Target, a quinol monooxygenase from Nannocystis: MAIRQVITFRVQRGAAQAFIDGFGPIIDKVRGEDGCEQYELFVGHSDPDLLVMLERWRDVAAMQGALAKHYKGPDDPSVAFFRLVEGPPTRERYEV

Starting design, an 88-residue minibinder: STLDMSDEEFEKQAKLLQEEAIKEKDLNKILDFIILYARYPENPKILAAIVSALKEILKAFGEDPELKEVAEAYREFYEKILEELKKQ

The two are predicted to dock like this:
Amino acid sequence: MAIRQVITFRVQRGAAQAFIDGFGPIIDKVRGEDGCEQYELFVGHSDPDLLVMLERWRDVAAMQGALAKHYKGPDDPSVAFFRLVEGPPTRERYEV
Amino acid sequence: STLDMSDEEFEKQAKLLQEEAIKEKDLNKILDFIILYARYPENPKILAAIVSALKEILKAFGEDPELKEVAEAYREFYEKILEELKKQ
């Protein structure tokens, strides 16, 4: 069952570009994973500190395998950009 | 959405994330714990809530053949946070 996921991040004031720059390398790697159909980060039109990740995956198993490979823990330098996030993101999942 | 949530509010949120992760078989809730740790790495009450939730999530995922590899991938994160908590 194909899925869409919408993730909303609020970042510290003025941190959007640093967040985008830090997230970019992981986004590129995740896009190359088997079953990844969309993995894109967008900046809010009216709120520059609000960002949305749009994801589409062939199925949940493909998504979970790919994400577990690239998001191992906070001590990994490749995820240091998570320090810029204010509070937990919101996550919405849809069957497509 | 401020970073001024009380420790009690974070504990309650961690338990909700645990329950959702297990019910929905959803590793994305583990990513939320990575974010919480990255933001609050030295708060012992938050660390304890993360350790408690991850212990139950990884136990449940380890019992599921489709999630066993996910559980293994995040065991190091759990052990890292547990070690940080013990230093408190």
């Amino acid at each position: 069952m194909a899925i869409r996921q919408v993730i909303t991040f609020r970042v510290q004031r003025g941190a959007a570009q640093a967040f985008i720059d830090g997230f970019g390398p992981i986004i590129d790697k995740v896009r190359g994973e088997d079953g990844c159909e969309q993995y894109e980060l967008f900046v809010g039109h009216s709120d520059p500190d609000l960002l949305v990740m749009l994801e589409r995956w062939r199925d949940v198993a493909a998504m979970q395998g790919a994400l577990a490979k690239h998001y191992k823990g906070p001590d990994d330098p490749s995820v240091a950009f998570f320090r810029l996030v204010e509070g937990p993101p919101t996550r919405e999942r849809y069957e497509v | 959405s401020t970073l001024d949530m009380s420790d009690e509010e974070f504990e309650k949120q961690a338990k909700l994330l645990q329950e959702e992760a297990i019910k929905e078989k959803d590793l994305n809730k583990i990513l939320d714990f990575i974010i919480l740790y990255a933001r609050y790495p030295e708060n012992p009450k938050i660390l304890a809530a993360i350790v408690s939730a991850l212990k139950e999530i990884l136990k449940a995922f380890g019992e599921d053949p489709e999630l066993k590899e996910v559980a293994e991938a995040y065991r190091e994160f759990y052990e890292k946070i547990l070690e940080e908590l013990k230093k408190q």

The site on the target includes a helix bearing Gln64, Leu67 and Ala68, a loop from Tyr71 to Asp75, a hydrophobic patch around Phe82, Val85 and Pro89, and the strand residues Arg91 and Arg93. The binder meets it mainly with helices 2 and 4. All structures and outcomes here are computed predictions; none has been measured.

Each step is compared with the reference, the best design so far, and substitutions carry forward only when the variant becomes the new reference.

## Step 1: Ser1→Tyr

Ser1→Tyr leaves the predicted stability of the complex about the same. The serine only grazes target Glu86, while the tyrosine rests against target Pro88. A contact at the probably mobile chain end may be worth little.

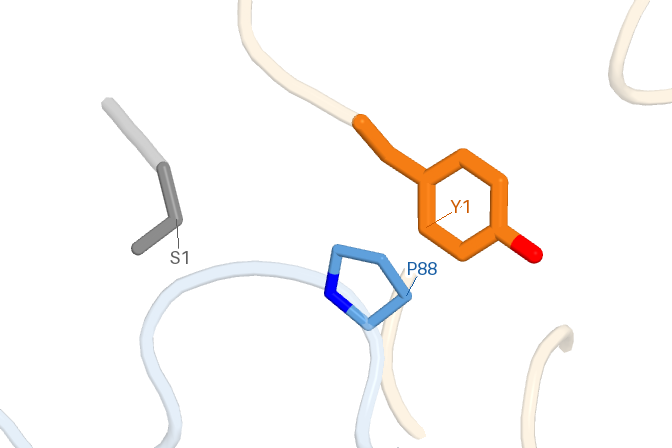
Ser1→Tyr near target Pro88, with the old binder overlaid on the new pose, the old side chain gray, the new one orange and the target blue. The close-ups each come from a single predicted structure, whose polar contacts are dashed; the text follows the consensus of the predictions, so the two can differ.

## Step 2: Asn28→Asp

Asn28→Asp is predicted to destabilize the complex. The asparagine, in helix 2, hydrogen-bonds to target Gln5 and Arg91. Aspartate lacks its amide donor, which may matter, but the variant cannot be placed reliably, so its contacts are unknown.

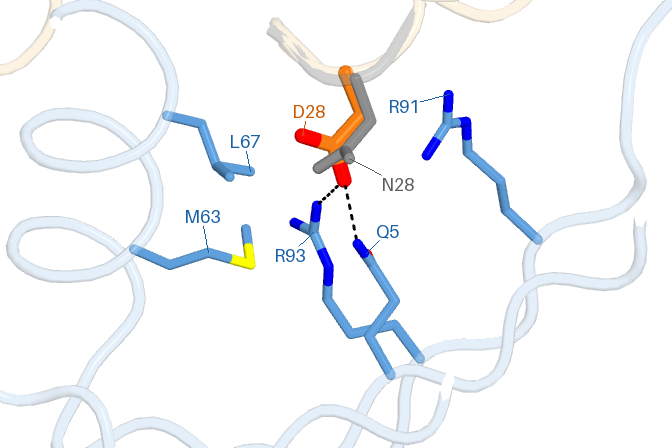
Asn28→Asp with target Gln5, Arg91 and Arg93.

## Step 3: Leu31→Ile

Leu31→Ile is predicted to stabilize the complex, and the variant becomes the reference. From helix 2, leucine lies against target Tyr71, whereas isoleucine also reaches Leu67 and Phe82. Branching nearer the backbone seems to fit this hydrophobic surface better. Binder Asp32 also settles against target Arg91.

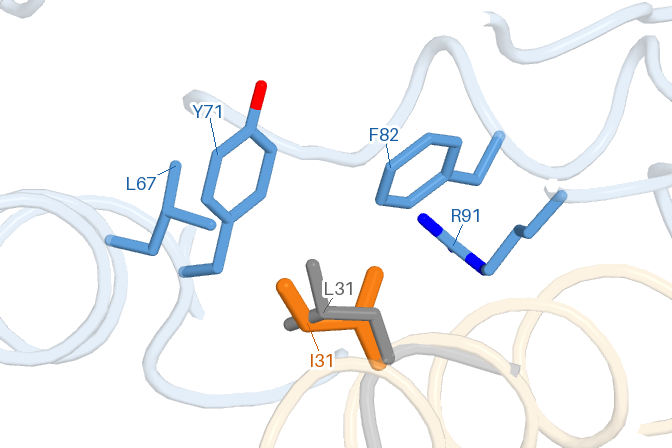
Leu31→Ile with target Leu67, Tyr71 and Phe82.

## Step 4: Ile31→Asn

A less stable complex is predicted for Ile31→Asn. Asparagine gives up the packing on target Leu67, Tyr71 and Phe82 and merely brushes Arg91, while neighboring hydrogen bonds to target Gln64 and Gln5 disappear. A polar amide appears ill suited to these nonpolar surroundings.

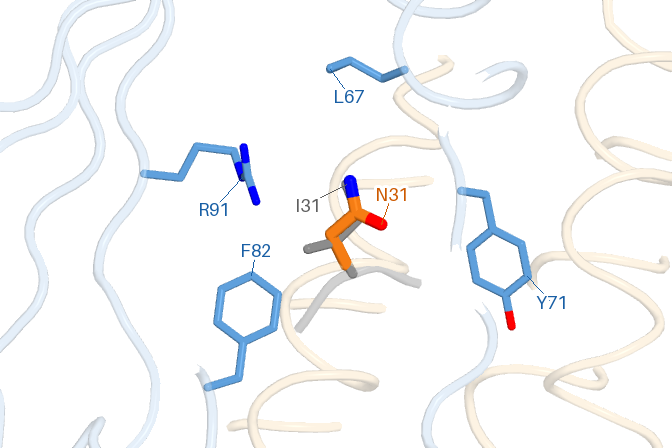
Ile31→Asn with target Leu67, Tyr71, Phe82 and Arg91.

## Step 5: Leu27→Asp

Leu27→Asp, at the start of helix 2, destabilizes the modelled complex. Aspartate stays in touch with target Gln64 and forms a salt bridge with Arg93, but loses leucine's contact with Leu67. Binder Lys25, Asn28 and Tyr74 also lose hydrogen bonds to the target, and the new charge pair apparently cannot compensate.

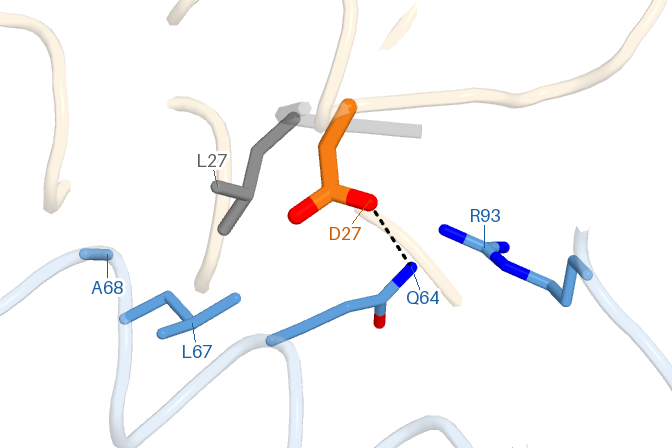
Leu27→Asp with target Gln64, Leu67 and Arg93.

## Step 6: Ile34→Ala and Tyr74→Phe

Together, Ile34→Ala and Tyr74→Phe are predicted to destabilize the complex. In helix 2, alanine keeps target Phe82 but no longer reaches Gly73. In helix 4, phenylalanine keeps target Ala68 but loses the packing on Tyr71 and Lys72 and, lacking a hydroxyl, the hydrogen bond to the Tyr71 backbone. Either substitution, or both, could be responsible.

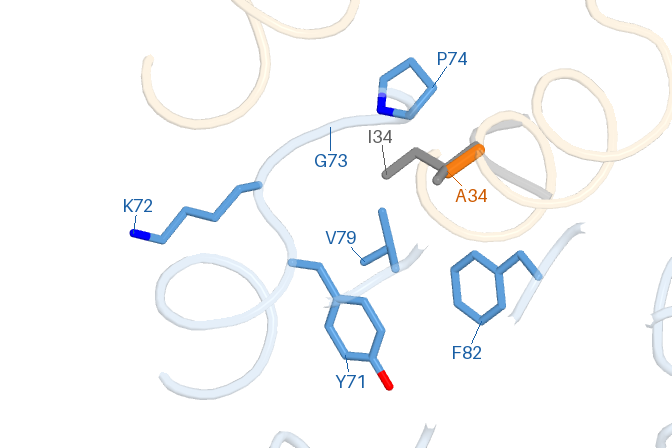
Ile34→Ala with target Gly73, Pro74 and Phe82.

## Step 7: Tyr37→Phe

Tyr37→Phe is predicted to destabilize the complex greatly. Both rings sit against target Pro74, so the direct contacts of this helix 2 residue do not explain the result. Elsewhere, binder Ile34 trades target Gly73 for Val79, and binder Tyr74 stops packing against target Tyr71 and Lys72, suggesting a shift along the loop.

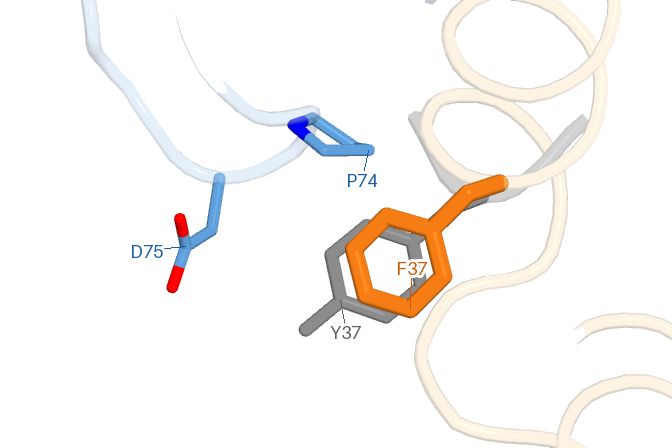
Tyr37→Phe with target Pro74 and Asp75.

## Step 8: Asn28→Asp with Ile31 present

On the current reference, Asn28→Asp brings a large predicted destabilization. Aspartate keeps the hydrogen bond to target Gln5 and pairs with Arg93, but loses asparagine's hydrogen bond to Arg91. The backbone bond between binder Leu27 and target Gln64 also goes. Complementary charge seems a poor exchange for this network.

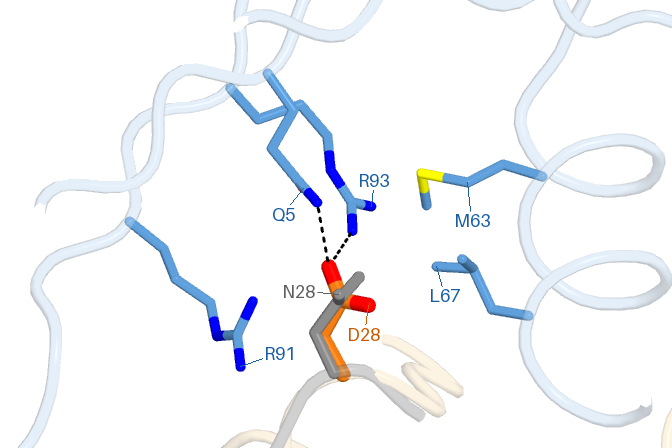
Asn28→Asp with target Gln5, Leu67, Arg91 and Arg93.

## Step 9: Ile35→Lys

Ile35→Lys is expected to destabilize the complex severely. The isoleucine, in helix 2, covers target Phe82, Val85 and Pro89. No dependable binding arrangement emerges for the variant, but burying a charge on this patch would plausibly be costly.

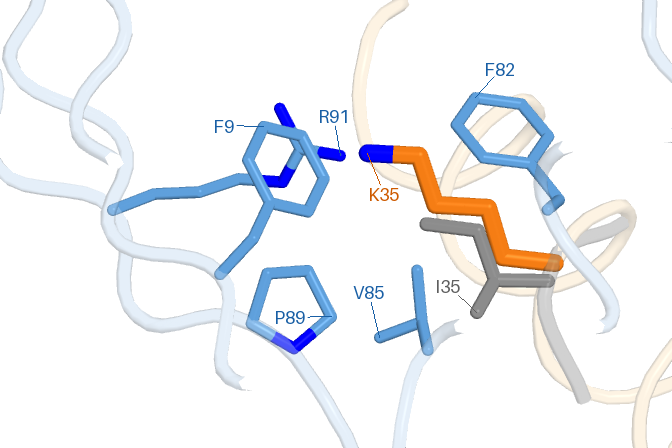
Ile35→Lys, overlaid on the earlier design's pose, with target Phe82, Val85 and Pro89.

## Step 10: Phe77→Tyr

The prediction for Phe77→Tyr, in helix 4, is a destabilized complex. Phenylalanine touches target Gly73 and Pro74, while tyrosine retains only Pro74. Binder Ile34 also loses target Gly73, and binder Tyr74 loses target Ala68. The added hydroxyl may disturb the close fit against the loop.

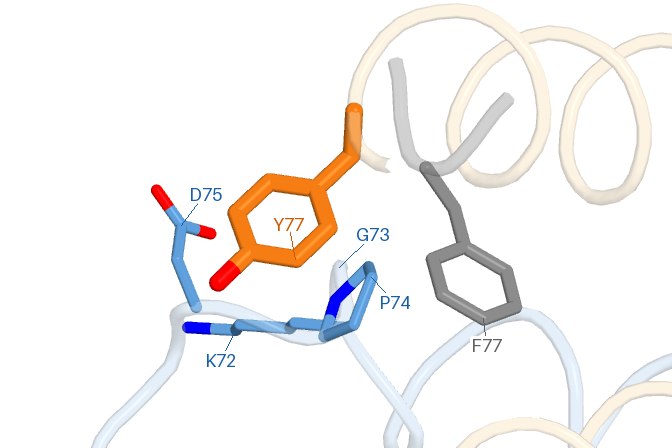
Phe77→Tyr with target Gly73 and Pro74.

## Step 11: Tyr74→Gln

Tyr74→Gln sharply destabilizes the modelled complex. The tyrosine lies across target Ala68, Tyr71 and Lys72 and hydrogen-bonds to the Tyr71 backbone. Glutamine can form hydrogen bonds too, but probably lacks the reach and flat surface needed. Its contacts are unknown because the variant's placement is uncertain.

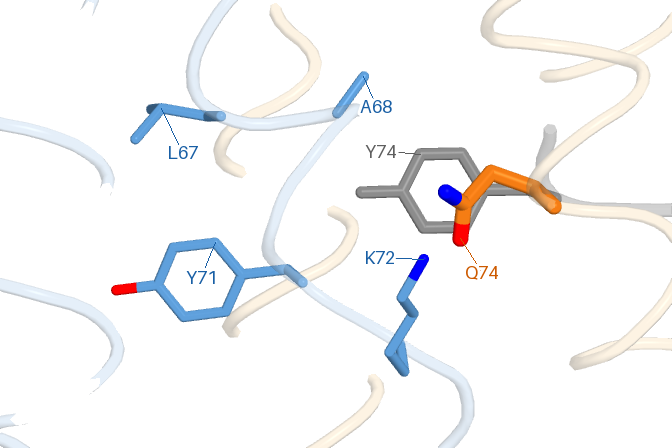
Tyr74→Gln with target Ala68, Tyr71 and Lys72.

## Step 12: Ile35→Tyr

Ile35→Tyr is predicted to destabilize the complex. The ring keeps target Phe82 and Pro89 but exchanges Val85 for Phe9. Packing is also lost between binder Asp32 and target Arg91, and between binder Tyr74 and target Lys72. The patch seems to prefer a compact aliphatic side chain to a bulky or charged one.

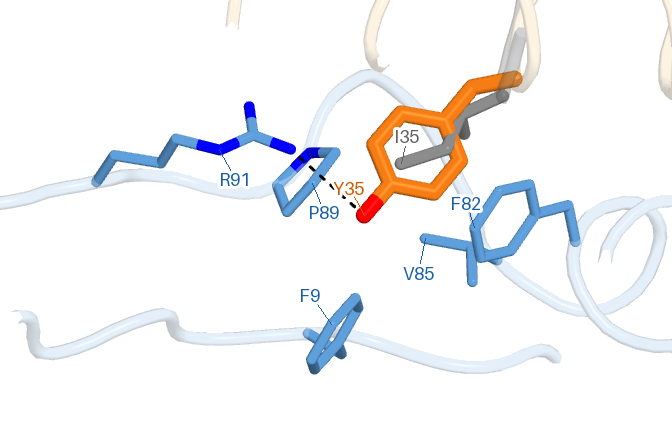
Ile35→Tyr with target Phe9, Phe82, Val85 and Pro89.

## Step 13: Asn28→Gly and Ile81→Val

Asn28→Gly and Ile81→Val jointly stabilize the predicted complex, and both enter the reference. Glycine gives up asparagine's side-chain bonds to target Gln5 and Arg91 but makes a backbone hydrogen bond with Arg91. In helix 4, binder Ile81 only skims target Pro74, and valine has no persistent contact.

Further along helix 2, Leu36 now meets target Gly87 and Pro88, and binder Arg39 meets target Val85, although binder Leu27 and Asp32 each lose some packing. The smaller residues may let the helix reseat, but neither substitution can be credited alone.

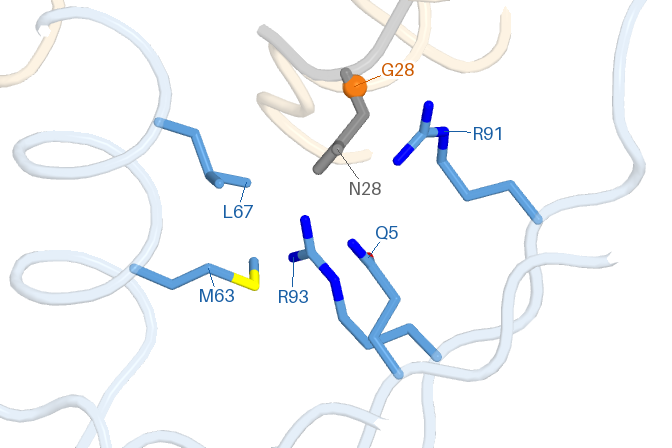
Asn28→Gly with target Gln5, Arg91 and Arg93.

## Step 14: Leu27→Glu

With Leu27→Glu, predicted stability falls. Glutamate, like leucine, contacts target Gln64, and it adds a salt bridge to Arg93. However, binder Ile34 loses target Gly73 and Pro74, and binder Leu36 loses target Gly87. As with aspartate, an acid here may gain its partner by pulling the interface out of register.

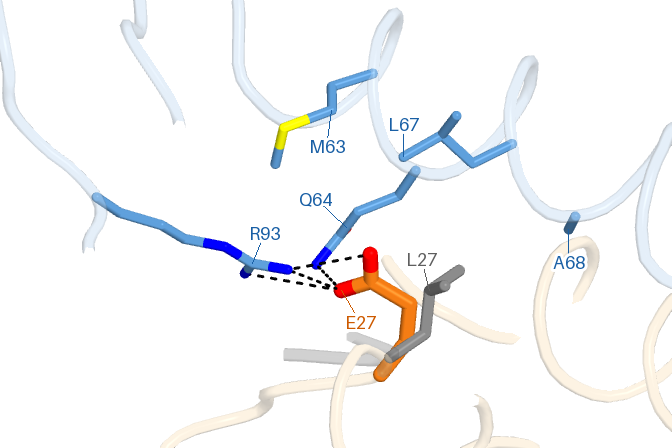
Leu27→Glu with target Gln64 and Arg93.

## Step 15: Tyr74→Ile

Strong destabilization is predicted for Tyr74→Ile. Isoleucine holds no lasting contact with the target, so the packing on target Ala68, Tyr71 and Lys72 vanishes along with the hydrogen bond. Hydrophobicity alone appears insufficient at this position.

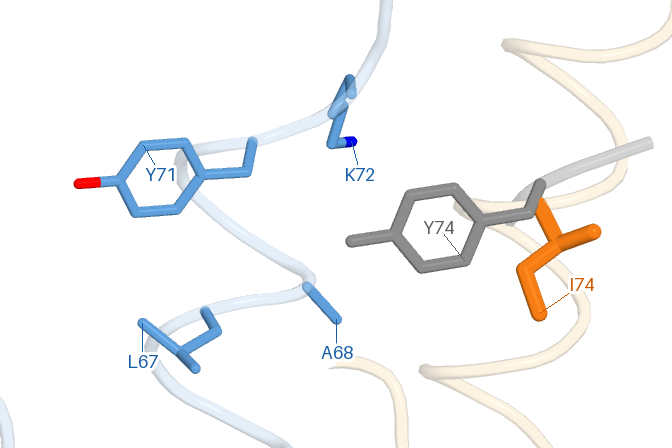
Tyr74→Ile with target Ala68, Tyr71 and Lys72.

## Step 16: Ile34→Met

Ile34→Met is predicted to stabilize the complex and is carried forward. Methionine retains isoleucine's contacts with target Gly73, Pro74 and Phe82 and extends to Tyr71 and Lys72. Its longer, flexible side chain probably follows the loop more closely.

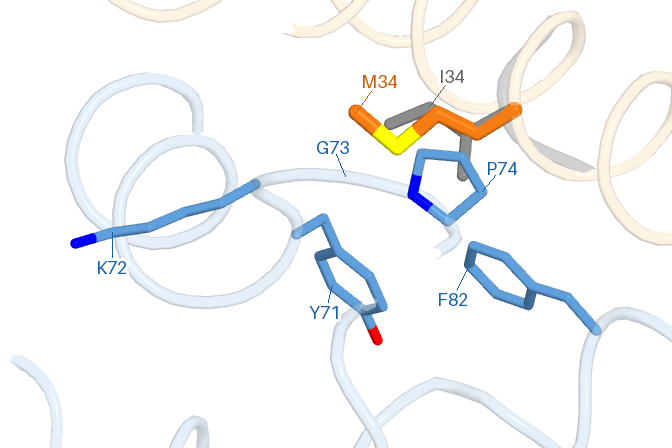
Ile34→Met with target Tyr71, Lys72, Gly73, Pro74 and Phe82.

## The final design and what the target wants

The best design combines Asn28→Gly, Leu31→Ile, Ile34→Met and Ile81→Val. Its interface is modelled with confidence, and its complex is predicted to be far more stable than the starting one.

Final sequence: STLDMSDEEFEKQAKLLQEEAIKEKDLGKIIDFMILYARYPENPKILAAIVSALKEILKAFGEDPELKEVAEAYREFYEKVLEELKKQ

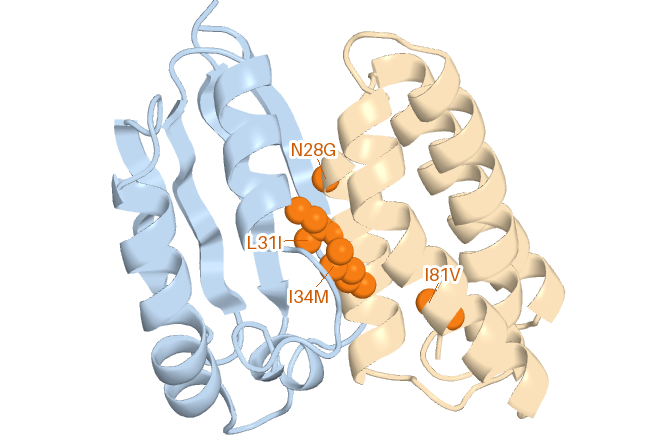
The final complex, with the target pale blue, the binder pale orange and the side chains that differ from the start as orange spheres.

The predictions favor a closely fitted nonpolar face on binder helix 2: isoleucine at 31 against target Tyr71 and Phe82, methionine at 34 along the target loop, and isoleucine at 35 over target Phe82, Val85 and Pro89. They also favor particular aromatics on the binder: Tyr74, with its ring and its hydrogen bond to the target backbone, and Tyr37 and Phe77 against target Pro74. Glycine at binder position 28 is favored in company with valine at 81. Binder Asp26, Asp32, Arg39 and Lys80 form salt bridges with target Arg93, Arg91, Glu86 and Asp75 respectively, though no step tests them directly.

The predictions disfavor acids at binder positions 27 and 28 despite the nearby target arginines, a polar amide at 31, and charge or bulk at 35. They also argue against replacing the ring at 74, or interchanging tyrosine and phenylalanine at 37 or 77.